# Interface mutations in a nanobody against a HigA antidote protein

The target was a bacterial addiction module antidote protein of the HigA family.

Target sequence: MARKSEYPVTRNPKVAPTHPGEILREDVLPALGLSVQETARALRVSRQTLHRILAGTMGVSPEMAVRLGKFCGNGPGLWLRMQGVHDLWHAEQRMRDEVKHIPTRAA

Starting nanobody, numbered sequentially along the chain: EVQLVESGGGLVQPGGSLTLSCAASGFSVSSNSLAWYRQAPGKKRELVAYIFVYGIKLYMKSVKGRFTISRDNAKNSVYLQMNSLRAEDTAVYYCAAELAEPNDTYWGQGTLVTVSS

Here is the predicted structure of the unmutated complex.
Amino acid sequence: MARKSEYPVTRNPKVAPTHPGEILREDVLPALGLSVQETARALRVSRQTLHRILAGTMGVSPEMAVRLGKFCGNGPGLWLRMQGVHDLWHAEQRMRDEVKHIPTRAA
Amino acid sequence: EVQLVESGGGLVQPGGSLTLSCAASGFSVSSNSLAWYRQAPGKKRELVAYIFVYGIKLYMKSVKGRFTISRDNAKNSVYLQMNSLRAEDTAVYYCAAELAEPNDTYWGQGTLVTVSS
Repeated sequence: MARKSEYPVTRNPKVAPTHPGEILREDVLPALGLSVQETARALRVSRQTLHRILAGTMGVSPEMAVRLGKFCGNGPGLWLRMQGVHDLWHAEQRMRDEVKHIPTRAA
Repeated sequence: EVQLVESGGGLVQPGGSLTLSCAASGFSVSSNSLAWYRQAPGKKRELVAYIFVYGIKLYMKSVKGRFTISRDNAKNSVYLQMNSLRAEDTAVYYCAAELAEPNDTYWGQGTLVTVSS
């Protein structure tokens, strides 16, 4: 278990971004004392959909961000931005070698 | 009119501390979620810390344990206490408010923090 470095050893060089489902699973639902079943019902989604979001295997769509924003009282912004950052980082990791072949046009 | 005005940025040595302030007007910080984001040159704007109406606080992993978000309802302000600063914390820091009505995000103009030996 690596515990000594303040930064990941991986080049491109940031700690992987948190999936917004992790925030919901680890921080929000426990602090509110809510079960997955209660939350899925309130969000008007299936428990399976919510489980996938909490596990980070399904993304928070714009529609889901609206549902979460209303439910959590903070609007869709946090949820959309976190999902976007998460998805972009992972895409950049997958495409590291491919991007080297894509030219940048001037200004 | 919703406004957020950041202050407290400046030059600080590594290992030092700095407190950022964000004065809010046009809405109540006690009733809304607030956040600090940052953007380093050539980098994407990234979440630093977030506080929900309920008091739940979130931190990006690289700042957890070093930074603390808080709010002062009487002054209608939100703060970011930054300790054990590192060169990598150099960025423009933005205060943000997540309002449900209207359902939108509002941003301040930013305050520059430079961590340099």

All structures and binding effects described here were computed rather than measured.

## Trial 1: E98T

Due to E98T, the predicted interaction was severely undermined. Glu98, in the nanobody's CDR3, had formed a salt bridge with target Arg81. Threonine is shorter and uncharged, so losing that pairing was the likely cause, although the variant could not be placed reliably on the target.

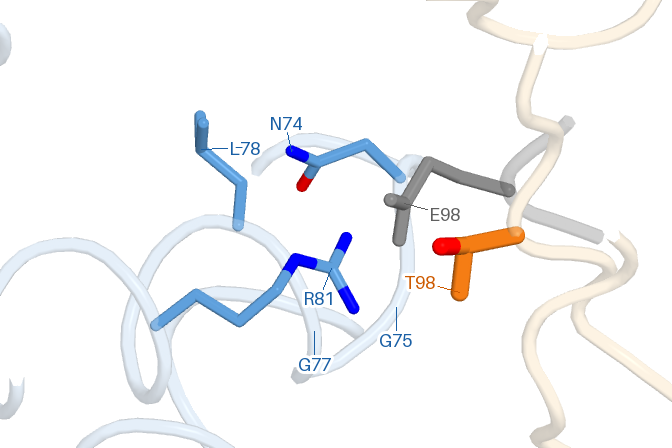
E98T laid onto the earlier design's pose, with the old side chain gray, the new one orange and target residues, including Leu78 and Arg81, blue. The close-ups each come from a single predicted structure, whose polar contacts are dashed; some don't hold up in repeat predictions, and the text doesn't count them.

## Trial 2: S33D/I56L

Swapped into the starting design, S33D/I56L greatly impaired predicted binding. Ser33 in CDR1 had grazed target Asn74, while Ile56 in CDR2 had rested against target Ala31. No dependable complex emerged. Either the new charge at the interface edge or leucine's different branching could have been responsible.

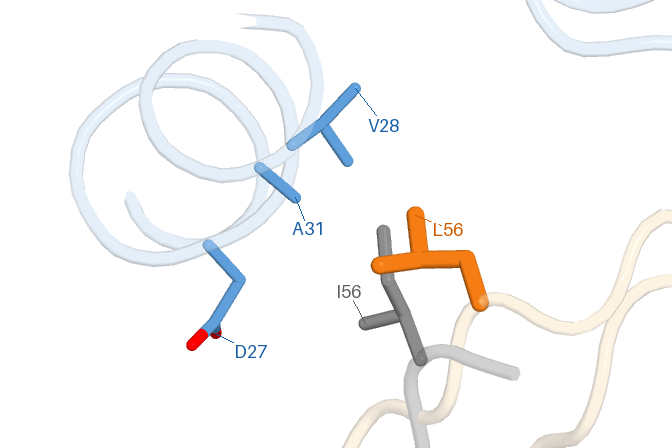
I56L beside target Asp27, Val28 and Ala31.

## Trial 3: I56Q

I56Q was predicted to weaken binding sharply. It put a polar amide where the binder's Ile56 had met the methyl group of target Ala31. The new contacts were uncertain, but so large an effect from one mutation suggested that this spot needs isoleucine's greasy surface, its shape or both.

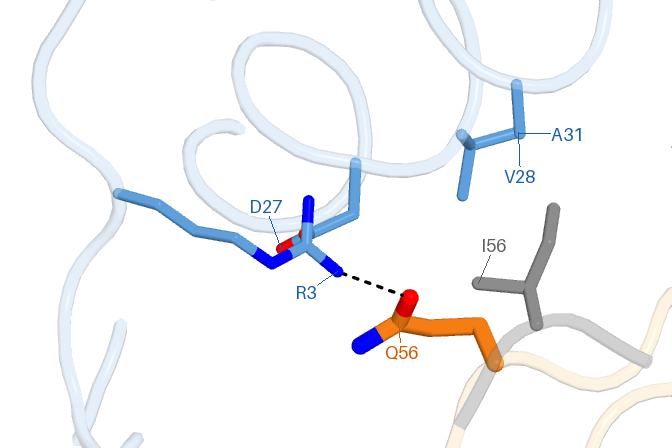
I56Q with target Arg3, Asp27, Val28 and Ala31.

## Trial 4: Y50F/I56Y

Modelling Y50F/I56Y gave much poorer binding. Tyr50 in CDR2 had lain against target Asn74 and Leu78, hydrogen-bonding to the former. Phenylalanine lacks its hydroxyl, and a tyrosine at binder position 56 may have been too bulky beside target Ala31. The variant had no trustworthy pose, and the two effects could not be separated.

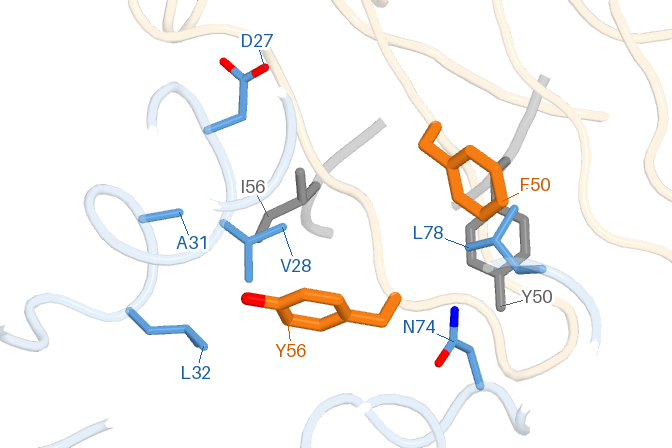
Y50F/I56Y among target residues including Ala31, Leu32, Asn74 and Leu78.

## Trial 5: I56R/E98M

The I56R/E98M pair heavily compromised predicted affinity, leaving the binding mode unresolved. Arginine brought a long, charged side chain to the nonpolar contact with target Ala31, while methionine removed the charge that had paired with target Arg81. Either might have been enough.

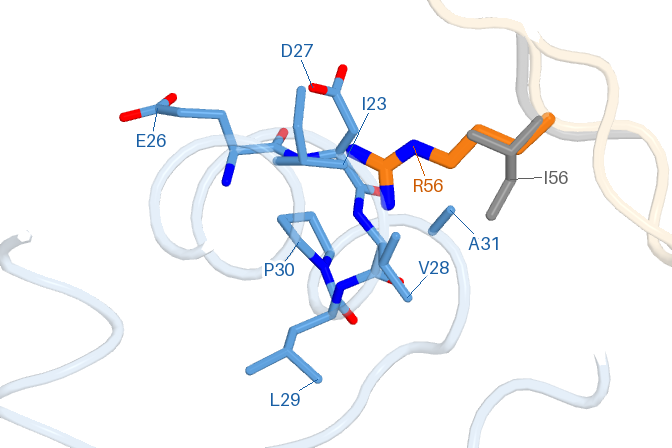
I56R laid onto the earlier design's pose, near target Asp27, Val28 and Ala31.

## Trial 6: F52Y/L58F

With F52Y/L58F, the modelled interaction was badly undermined. In CDR2, Phe52 had nestled among target Val28, Asn74, Leu78 and Trp79, and Leu58 had met target Ile23 and Asp27. Burying a hydroxyl in the largely hydrophobic pocket around Phe52 could be costly, but with two mutations and no reliable structure, that remained an inference.

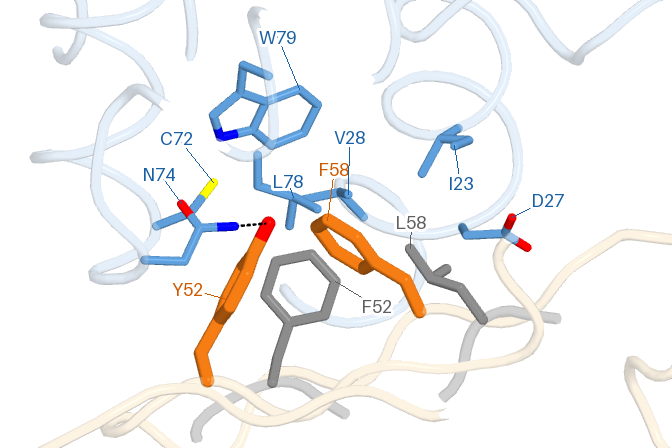
F52Y/L58F with target residues including Ile23, Asp27, Val28, Leu78 and Trp79.

## Trial 7: S33A/F52R

Introduced into the starting design, S33A/F52R severely impaired computed binding, and no convincing arrangement was found. Alanine removed a hydroxyl from a residue that had only brushed target Asn74. Arginine seemed the likelier culprit, since it replaced the aromatic ring beside target Val28, Leu78 and Trp79 with a charge.

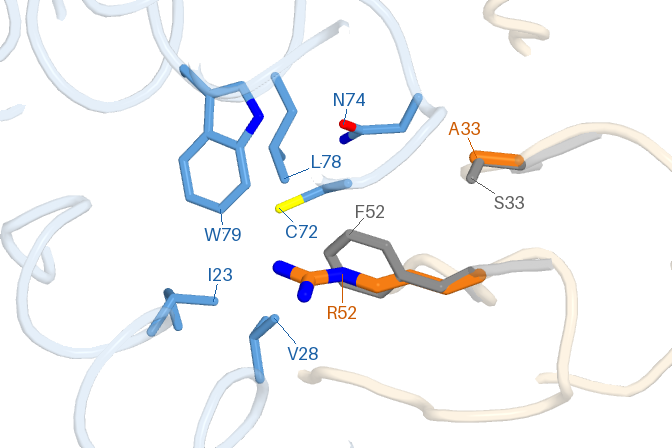
S33A/F52R laid onto the earlier design's pose, near target Val28, Asn74, Leu78 and Trp79.

## Trial 8: Y50I/E98D

Y50I/E98D was predicted to weaken binding greatly. Isoleucine offered neither the ring nor the hydroxyl with which binder Tyr50 had engaged target Asn74 and Leu78. Aspartate kept the charge facing target Arg81 on a shorter arm, so it looked the milder change, though the new geometry could not be established.

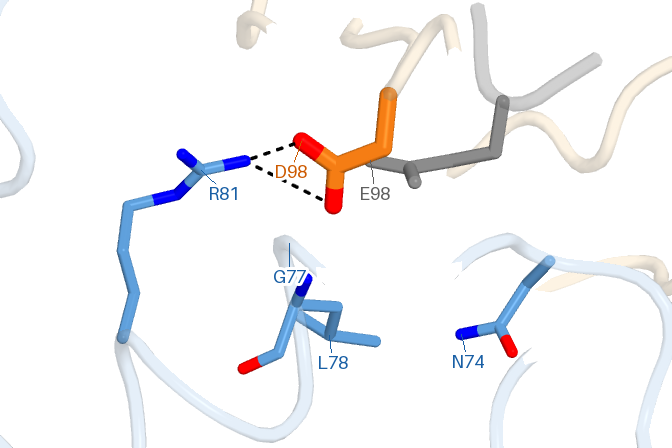
E98D with target Asn74, Gly77, Leu78 and Arg81.

## Trial 9: S33K/Y50L

The S33K/Y50L mutations strongly compromised expected affinity and left the nanobody's placement in doubt. Both positions had faced target Asn74. Leucine could not reproduce the tyrosine's hydrogen bond to it, and lysine may have crowded a space previously occupied by a small serine.

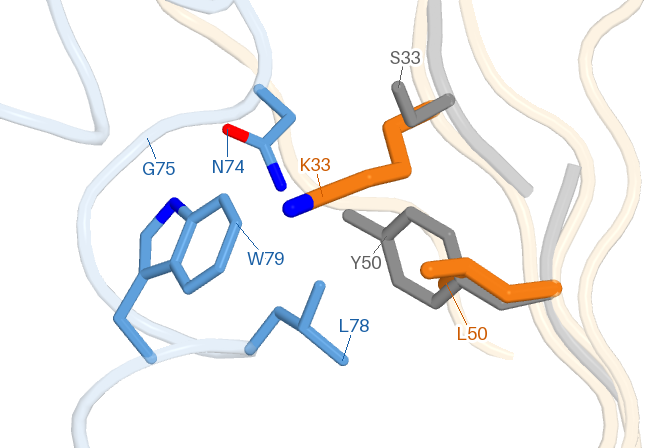
S33K/Y50L laid onto the earlier design's pose, with target Asn74, Gly75, Leu78 and Trp79.

## Trial 10: L58F

Due to L58F, the predicted interaction was greatly reinforced. Binder Phe58 kept leucine's contacts with target Ile23 and Asp27 and also reached Leu78, probably covering this hydrophobic surface more fully. The nanobody shifted, and its framework Lys44 lost a salt bridge to target Glu92, apparently an affordable loss. This became the best design so far, and it pointed to F52Y as the problem in trial 6.

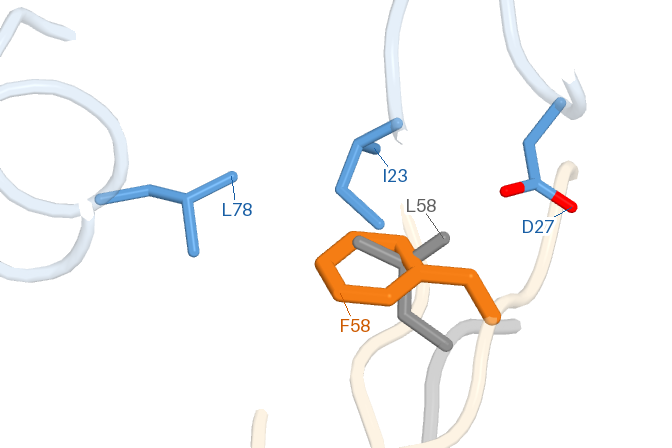
L58F with target Ile23, Asp27 and Leu78.

## Trial 11: F52H/T105W

Swapped into the best design so far, F52H/T105W sharply impaired predicted binding. Binder Phe52 had contacted target Val28, Cys72, Asn74 and Trp79, and Thr105 in CDR3 had hydrogen-bonded to target Arg81. No credible complex resulted. Histidine may have been too polar for the pocket, or tryptophan too large beside the arginine.

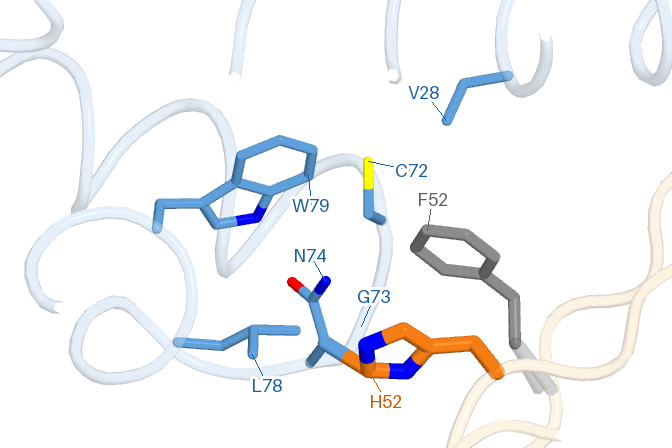
F52H among target residues including Val28, Cys72, Asn74 and Trp79.

## Trial 12: K57N/E98D

K57N/E98D was predicted to strengthen binding, and both mutations were carried forward. CDR2 position 57 only skimmed target Asp27, whether as lysine or asparagine. Binder Asp98 kept the salt bridge to target Arg81 but lost glutamate's hydrogen bond to the target's Leu78 backbone, while framework Tyr37 gained packing against Arg81.

The shorter acid may have let the arginine settle against that tyrosine, although neither mutation was tested alone. Its acceptance here also cast suspicion on Y50I in trial 8.

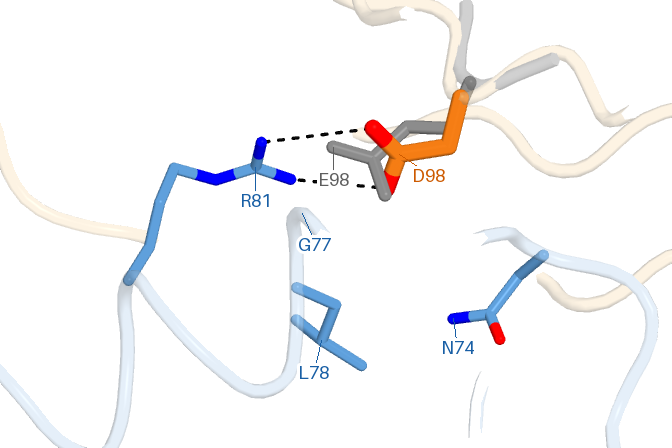
E98D beside target Asn74, Gly77, Leu78 and Arg81.

## Trial 13: I56E/N103T

For I56E/N103T, the model returned far weaker binding and no well-defined complex. Binder Ile56 had been lying against target Ala31 and Leu32, whereas Asn103 in CDR3 had scarcely reached target Gly75 and Pro76. Glutamate was the more plausible cause, bringing a negative charge to a nonpolar patch near target Asp27.

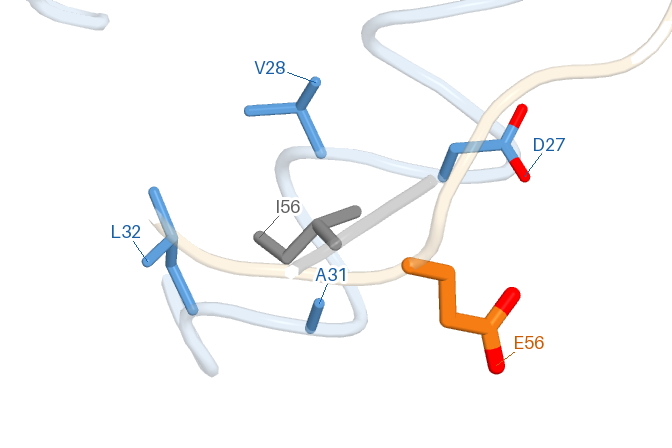
I56E laid onto the earlier design's pose, with target Asp27, Val28, Ala31 and Leu32.

## Trial 14: F58Y/N103D

The F58Y/N103D pair compromised predicted affinity. Binder Tyr58 retained target Ile23 but lost phenylalanine's packing against Asp27 and Leu78. New contacts from binder Phe52 to target Ile23 and from binder Ile56 to target Asp27 evidently did not compensate. Position 103 stayed at the fringe of target Gly75 and Pro76, so the added hydroxyl offered the simpler explanation, though the new charge could have contributed.

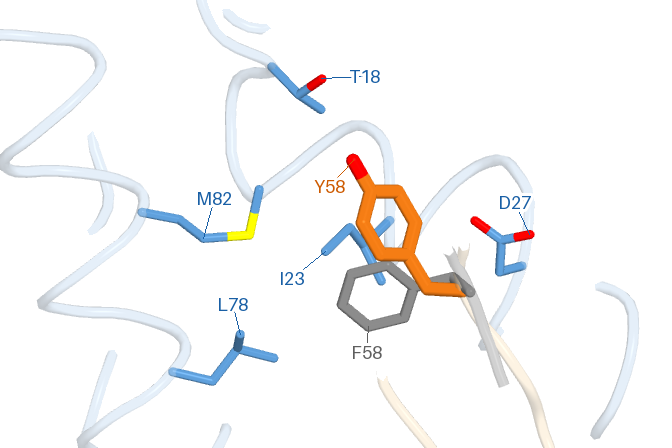
F58Y with target residues including Ile23, Asp27 and Leu78.

## Trial 15: V53A/T105S

With V53A/T105S, the computed interaction was essentially undisturbed. Trimming Val53 in CDR2 removed only a glancing contact with target Gly73, and binder Ser105 preserved the hydrogen bond to target Arg81. Threonine's methyl group therefore seemed dispensable. Neither mutation was kept.

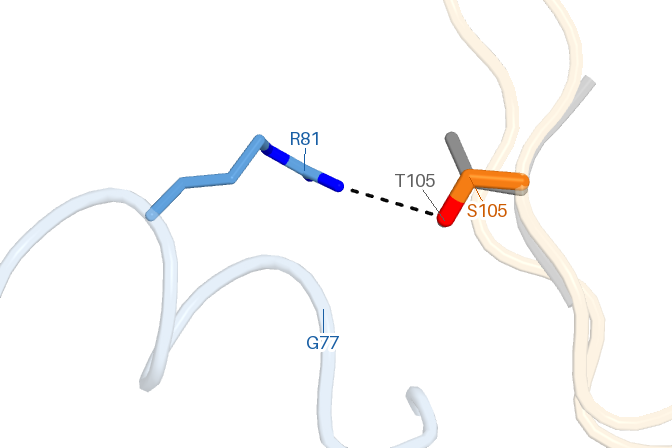
T105S beside target Gly77 and Arg81.

## Trial 16: Y50M/F52S

Placed in the best design so far, Y50M/F52S drastically impaired modelled binding. The two binder rings had together covered target Val28, Cys72, Asn74, Leu78 and Trp79, with Tyr50 hydrogen-bonding to Asn74. The variant could not be positioned with any certainty, presumably because methionine forfeited that bond and serine left the pocket largely empty.

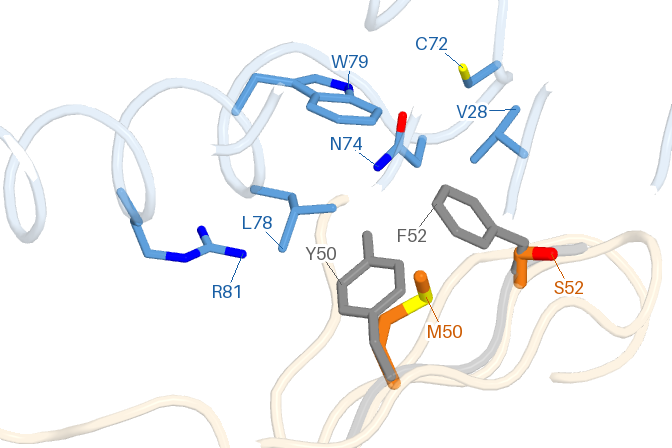
Y50M/F52S laid onto the earlier design's pose, near target Val28, Asn74, Leu78 and Trp79.

## Trial 17: Y54N/P102T

Y54N/P102T was predicted to strengthen binding, and both mutations were retained. By this stage Tyr54 in CDR2 only grazed target Cys72, and its replacement just brushed target Leu32. CDR3 position 102 made no lasting target contact before or after. The nanobody shifted, with its Ser33 and Tyr50 gaining packing against target Asn74. The mutated residues' own contacts did not explain the gain, which may have come through this repositioning.

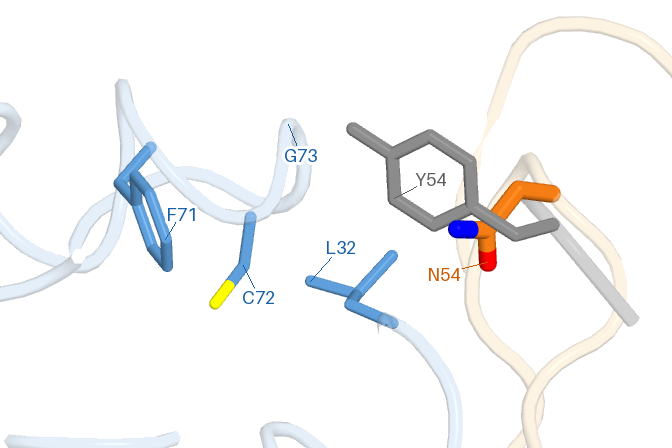
Y54N with target Leu32, Phe71, Cys72 and Gly73.

## The design carrying Y54N/K57N/L58F/E98D/P102T

The best design overall came from trial 17. It had a confidently modelled interface and was predicted to bind far better than the starting nanobody.

Final sequence: EVQLVESGGGLVQPGGSLTLSCAASGFSVSSNSLAWYRQAPGKKRELVAYIFVNGINFYMKSVKGRFTISRDNAKNSVYLQMNSLRAEDTAVYYCAADLAETNDTYWGQGTLVTVSS

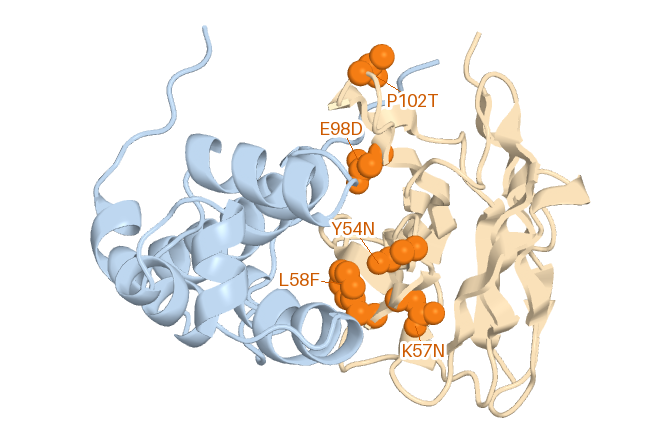
The whole final complex, with the target pale blue, the binder pale orange and the side chains that differ from the start as orange spheres.

## What this target wants from a binder

The predictions favored a hydrophobic CDR2 face. Binder Phe52 filled the pocket lined by target Val28, Cys72, Asn74, Leu78 and Trp79, Ile56 covered target Ala31 and Leu32, and Tyr50 supplied both a ring and a hydrogen bond to target Asn74. Binder Phe58, spanning target Ile23, Asp27 and Leu78, gave the only gain traceable to a single mutation.

Around target Arg81, they favored an acid at binder position 98, with hydrogen bonds from Tyr37 and a small hydroxyl-bearing residue at 105. In the final model, framework Trp107 also lay against that arginine, and framework Leu47 against target Met82.

The models argued against removing that acid, replacing the binder's Tyr50, Phe52 or Ile56 even conservatively, or adding a hydroxyl to Phe58, though much of this evidence came from paired mutations. Binder positions 53, 54, 57 and 102, which had little contact with the target when mutated, left more room for change.